The target is a flavodoxin family protein from Oricola.

Target sequence: MPKCLVVYYSRTGHTEGVAKALADKLGADIDPIREPRKRRGFWEYWKSGREAFLGILPAIEPVSHDPADYDIVVLGSPVWASRPSTPMLAFLAAHKNELKAIACFVTLGGSGAQKTLQRMADAAGTPAFATFSATEGELRSGAWKDEFERFAGEIVRRA

Starting minibinder sequence: MEETKEYLEMAKKDLEIEKKMVEEAEEKDEKALKVLEEIIKIVEKALENPTKENLEKAIEEVQEIIKEANIKDYEINDRLFSVLLYMFMALVSQ

Here is the predicted structure of the unmutated complex.
């Protein structure tokens, strides 16, 4: 199996559920992106989102595993207005051009998956070799599982 | 102007998706449904005449609705956050 790290941000648990399932399937290490606790209210996220759109990124806590040590980093984020979450943007800015190969996934309640996936790759500085998206409805119904298996298989074959 | 309308249409689309999910839930959250319907009307009005002044007023109105409603559901709150961000993106695109 390739040496693989799953890095994700999750506010509601949907992205976390996919990230954990993927890490278990791949035998990968896994790290959540964490924020300072005082920055979790709705109005702080609204302020942070405006700032991120204007180029000012929030503080995040360091992840436990150094992404530069991994052959593959899998990036997971919810979709926020056709963009990755602002904590994911902060992570990618901190590690731009340090990631050897990436795969990306998003979870969403609305729309904008493809633009978000492209923006994640752009922010990382390298194209994603595999992508995956699941709506909240697909996650609840189980309809995401066939595409999830295909995504995981693409990661395994990359090694 | 086309980017402005595109962002507002994305906000409306996301609101309509969330409204449908709330309507179809086993336990309907009537307060959330009313909030979503009010915000849809505000976005629709902004789409008709998306001037900077109208977008600023629309954003302020949506912020007040969200503050007064104090919705606790994280998925609804994430949708409302995305909608506000789309409206901000529309404003900045003027």

All structures and binding outcomes here are computed predictions, and none has been measured experimentally.

Where does a mutant with the binder changes N77->T and L84->A stand against the starting design, our first running best? Far behind in predicted binding. Both positions lie in the binder's fourth helix, where N77 rests against the target's F42, and L84 against its F42 and W46. The mutant has no reliable modelled placement. Alanine probably leaves a gap beside those aromatic rings, though either change could be responsible.

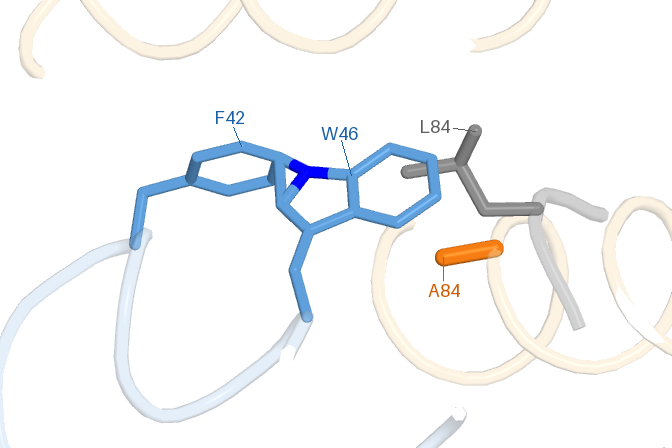
L84->A beside the target's F42 and W46, with the old side chain gray, the new one orange and target residues blue. Each close-up shows one of several predicted models, with close polar atoms joined by dashes; the description keeps to bonds found in a majority of the models.

Is K67->E an improvement or a regression? Neither: predicted binding is on par, and the running best stays. In the binder's third helix, K67 lies against the target's W43, which glutamate only grazes. Since reversing the charge makes little difference, this contact seems dispensable.

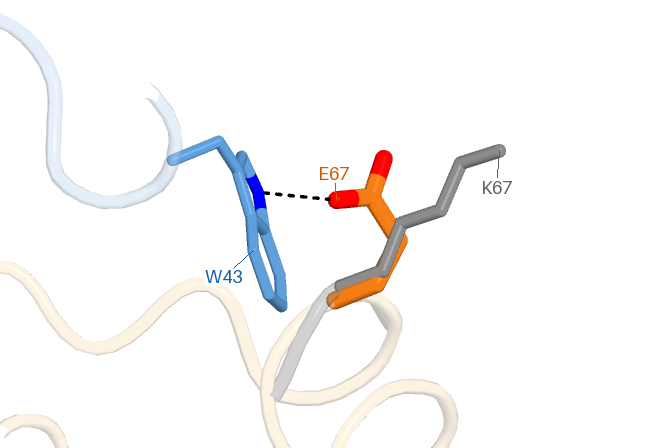
K67->E beside the target's W43.

How is binding affected by F81->V with L84->A? Predicted binding falls sharply. The binder's F81 nestles among the target's F42, Y45, W46 and W80, with L84 alongside, and shrinking both leaves no dependable pose. This aromatic patch probably needs bulky hydrophobic partners, although the two losses cannot be separated.

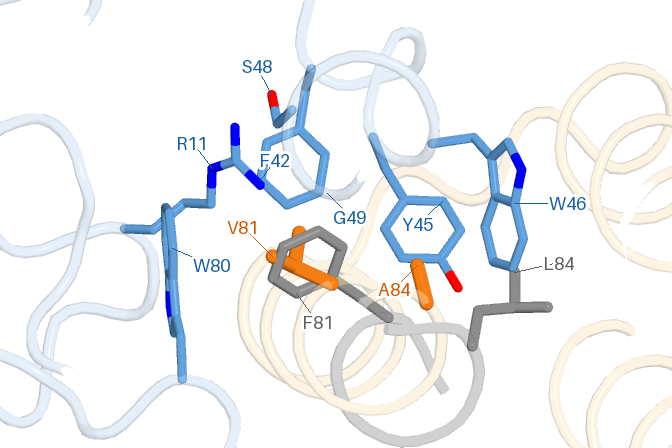
F81->V and L84->A near the target's F42, Y45, W46 and W80.

Where does L85->E stand relative to the running best? Far behind, by prediction. The binder's L85, also in the fourth helix, fits against the target's W46, G49 and A81, and with glutamate the placement becomes uncertain. A likely reason is that a charged group must shed water to enter this nonpolar spot and gets little in return.

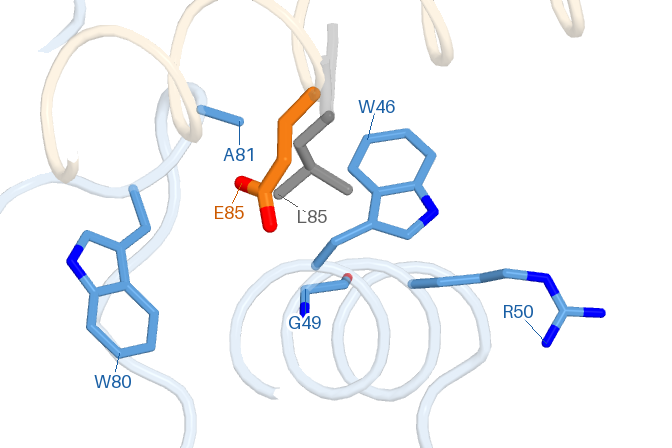
L85->E near the target's W46, G49 and A81.

Is Y86->L an improvement or a regression? A large predicted regression. The binder's Y86 lies against the target's loop residues A81 and S82, and hydrogen-bonds to both the backbone and side chain of that serine. The leucine mutant finds no convincing pose. Leucine lacks tyrosine's ring and hydroxyl, so hydrophobicity alone appears insufficient here.

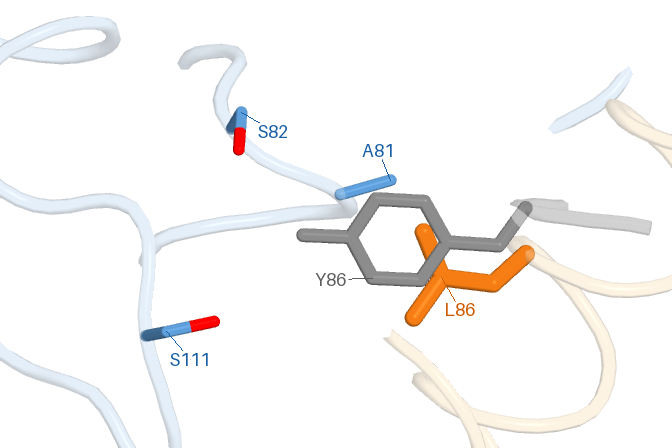
Y86->L near the target's A81, S82 and S111.

What does F88->M do to binding? It is predicted to weaken it greatly. Farther along the fourth helix, F88 meets the target's W46, R50, F53 and L54, while the mutant cannot be placed with confidence. Methionine is hydrophobic too, but its flexible chain probably cannot stand in for a broad, rigid ring.

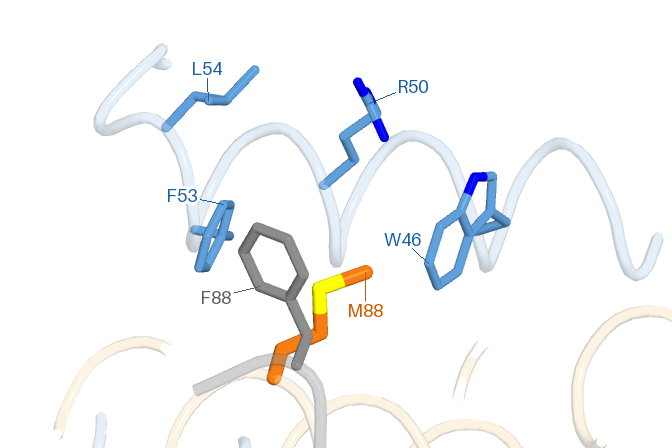
F88->M among the target's W46, R50, F53 and L54.

How does L84->R with Y86->K compare with the running best? Its predicted binding is far behind, with no trustworthy pose. Arginine puts a charge where leucine meets the target's F42 and W46, and lysine removes the tyrosine that bonds to the target's S82. Either could be enough to disrupt the interface.

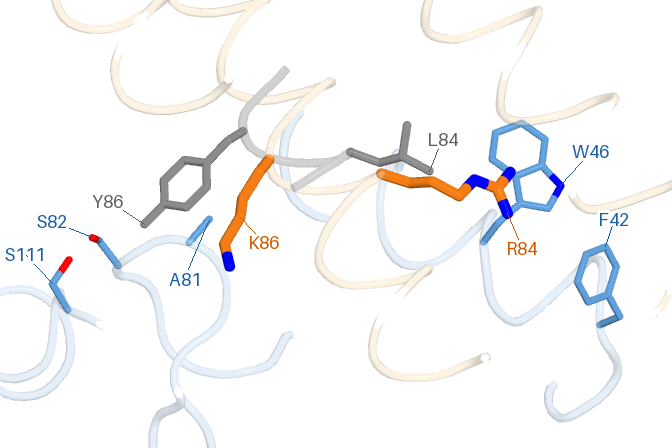
L84->R and Y86->K near the target's F42, W46, A81 and S82.

Is N77->Q an improvement or a regression? A predicted improvement, and it is carried forward into the running best. Glutamine keeps the amide group and adds a carbon of reach. Both residues rest against the target's F42, so the contacts do not explain the gain.

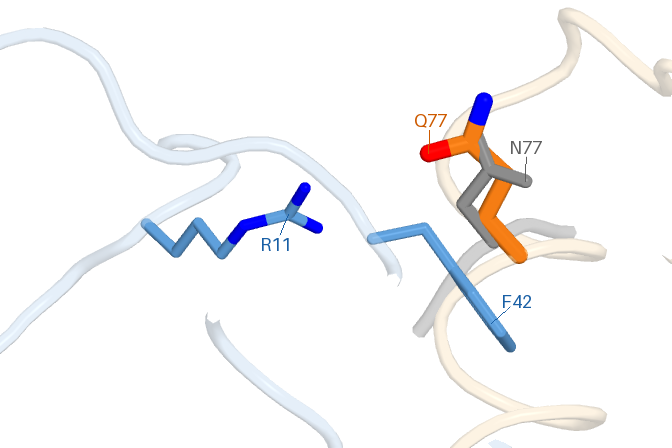
N77->Q near the target's R11 and F42.

How do Q63->M and Q77->P affect binding? Negatively, in the prediction, so neither is kept. In the third helix, methionine preserves Q63's contact with the target's W43 and W46 but loses its hydrogen bond to W46. Proline only brushes the target's R11 and F42, and may reshape the beginning of the fourth helix. The binder's E75 also loses its hydrogen bond to the target's H14 and its salt bridge to R140. New contacts from the binder's I59, D73 and I76 apparently do not compensate.

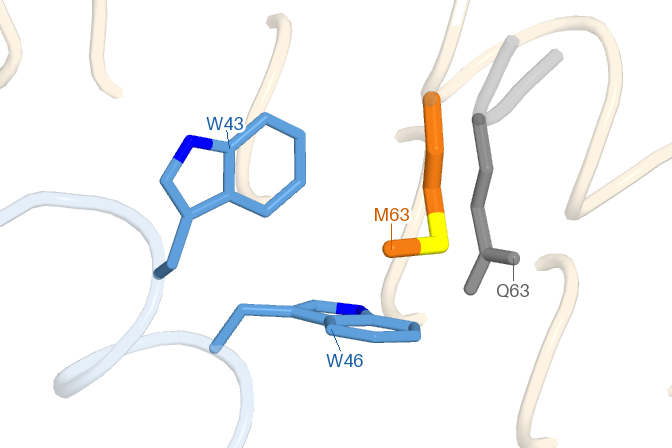
Q63->M beside the target's W43 and W46.

Where does M21->E stand relative to the running best? Ahead in predicted binding, and it becomes the new running best. In the binder's first helix, M21 hardly reaches the target's G109 and R140, whereas glutamate forms a salt bridge with R140. The binder's E75 also settles against the target's H14. Giving the arginine another oppositely charged partner plausibly accounts for the gain.

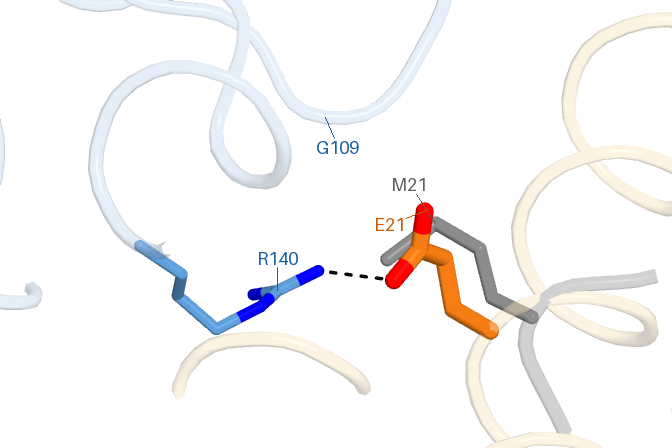
M21->E near the target's G109 and R140.

With Q77 and E21 in place, is L85->E an improvement or a regression? A large predicted regression, as before. Leucine's fit against the target's W46, G49 and A81 again gives way to an uncertain placement. Gains elsewhere do not seem to offset a charge in this nonpolar patch.

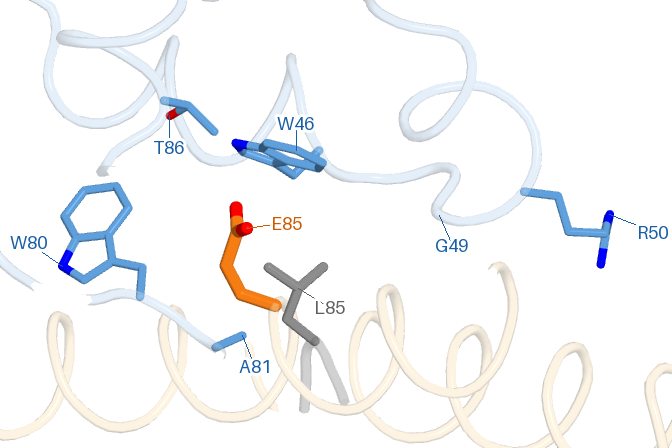
L85->E near the target's W46, G49, R50 and A81.

How is binding affected by D14->S? It is predicted to suffer, and D14 stays. This first-helix aspartate touches the target's G110 and hydrogen-bonds to the backbone and side chain of S111. Serine, shorter and uncharged, makes no lasting contact. The binder's K13, E75 and Y86 also lose some packing, suggesting that D14 helps seat a wider area.

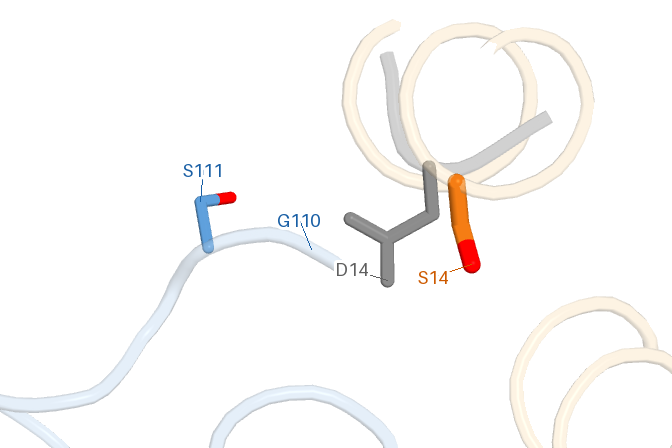
D14->S beside the target's G110 and S111.

Where does L85->I stand? Behind the running best in predicted binding, though less severely than glutamate. Isoleucine keeps the contacts with the target's W46, G49 and A81 and adds F53, while the binder's Q63 gains packing against W46. However, the binder's F81 slips from the target's G49, V92 from F53, and E75 from H14. Branching nearer the backbone may disturb the fit, so shape seems to matter as well as hydrophobicity.

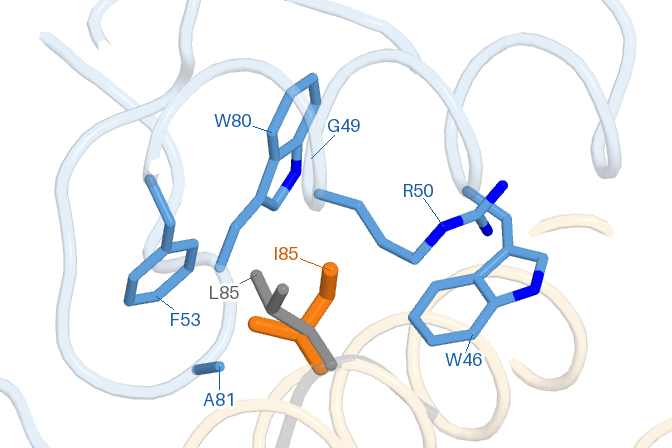
L85->I near the target's W46, G49, F53 and A81.

Is R79->Y an improvement or a regression? A large regression in predicted binding. In the fourth helix, R79 lies against the target's loop at G109, and with tyrosine no reliable pose emerges. That modest contact does not explain so large a drop, though a stiff ring may crowd the loop or the positive charge may matter.

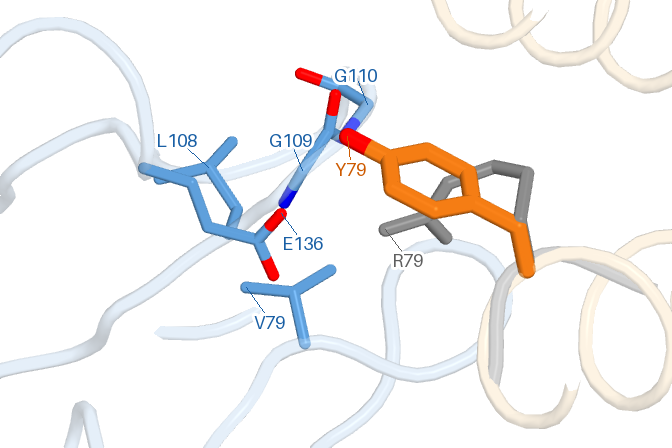
R79->Y, laid onto the earlier design's pose, near the target's L108, G109, G110 and E136.

How do Y74->D and D78->E affect binding? Predicted binding improves greatly, and both are carried forward. At the beginning of the fourth helix, Y74 only skims the target's R11 and T12, whereas D74 makes a salt bridge and a backbone hydrogen bond with R11. E78 keeps D78's salt bridge to R11 and also reaches the target's W80, lying against it and hydrogen-bonding to it.

Nearby, the binder's R79 gains contact with the target's G110, and F81 with R11. These gains seem to outweigh some lost packing and E78's closeness to the target's negative E136. Neither change is tested alone, so they share the credit.

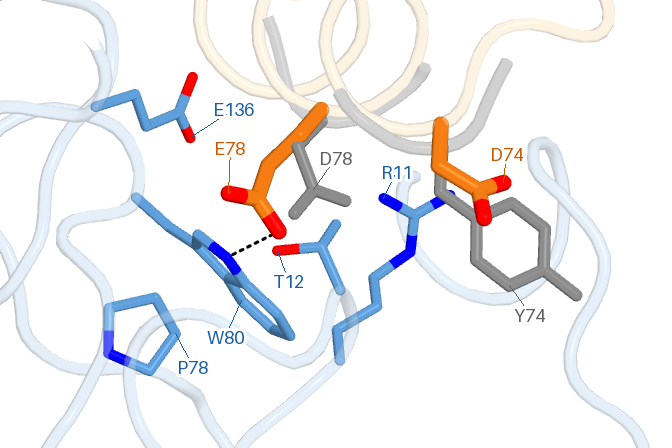
Y74->D and D78->E near the target's R11, T12, W80 and E136.

Where does Q77->A with E78->R stand relative to the running best? Far behind, by prediction. Q77 by now hydrogen-bonds to the target's R11 as well as touching F42; alanine loses the bond and scarcely reaches the ring. R78 forms a salt bridge with the target's E136 but gives up the bridge to R11 and the bond to W80. The binder's D74 also loses its backbone bond to R11, and E21 its bridge to R140. Together, the changes appear to dismantle more than they build.

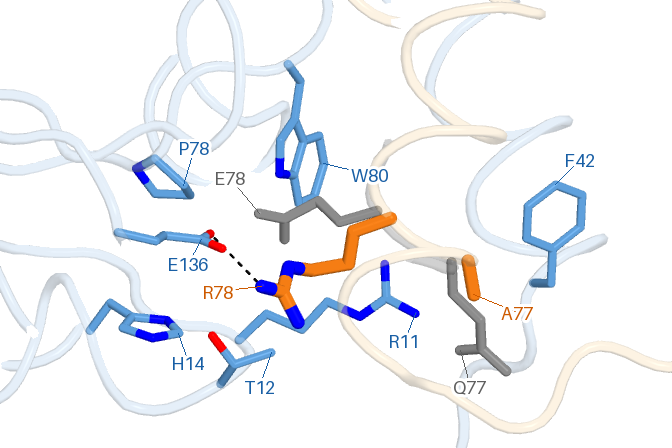
Q77->A and E78->R near the target's R11, F42, W80 and E136.

Is M89->Y with S93->A an improvement or a regression? Neither: predicted binding is about level, and the changes are not kept. Near the binder's C-terminus, tyrosine retains methionine's contacts with the target's F53 and R83 and adds A81, while the binder's L85 picks up the target's R50. Position 93 holds no lasting contact either way. This edge seems to accept a larger residue without rewarding it.

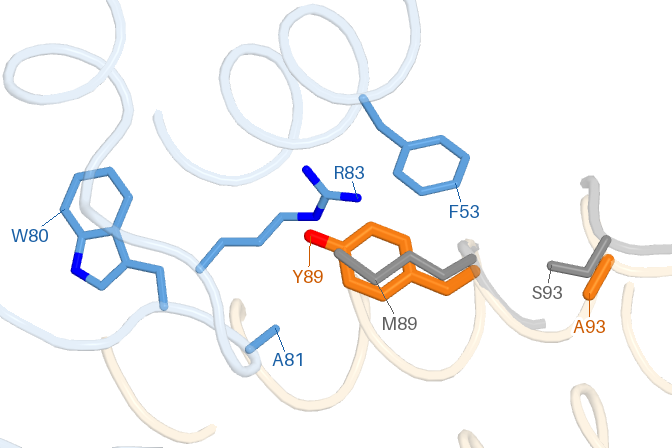
M89->Y and S93->A near the target's F53, A81 and R83.

The best design overall carries M21->E, Y74->D, N77->Q and D78->E. It has a confidently modelled interface and is predicted to bind far better than the starting design.

Final sequence: MEETKEYLEMAKKDLEIEKKEVEEAEEKDEKALKVLEEIIKIVEKALENPTKENLEKAIEEVQEIIKEANIKDDEIQERLFSVLLYMFMALVSQ

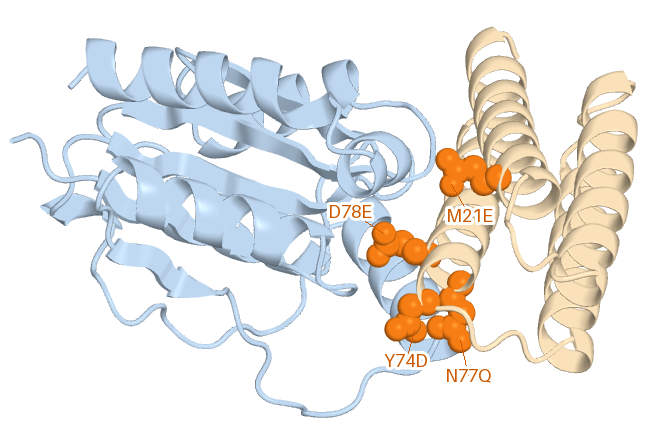
The final complex, with the target pale blue, the binder pale orange and side chains that differ from the start as orange spheres.

Against this target, the predictions favor a hydrophobic face on the binder's fourth helix, covering the target's aromatic patch from F42 to F53. The clearest preferences are leucine at binder position 85 and phenylalanine at 88. F81 and L84 also look worth keeping, although they are only changed alongside other residues. Beside this face, the predictions favor tyrosine at 86 for the target's S82, and arginine over tyrosine at 79.

Around that core, they favor polar side chains that reach specific partners. The binder's D74, Q77 and E78 gather around the target's R11, with E78 also bonding to W80. The binder's D14 holds the target's S111, and E21 joins E75 in pairing with the target's R140. Binder positions 67, 89 and 93 appear more tolerant.

The predictions argue against shrinking the hydrophobic core, placing charge within it, or trading away the bonds to the target's R11, S82 and S111. They also caution against assuming that one hydrophobic side chain can replace another, or that an added contact will improve predicted binding.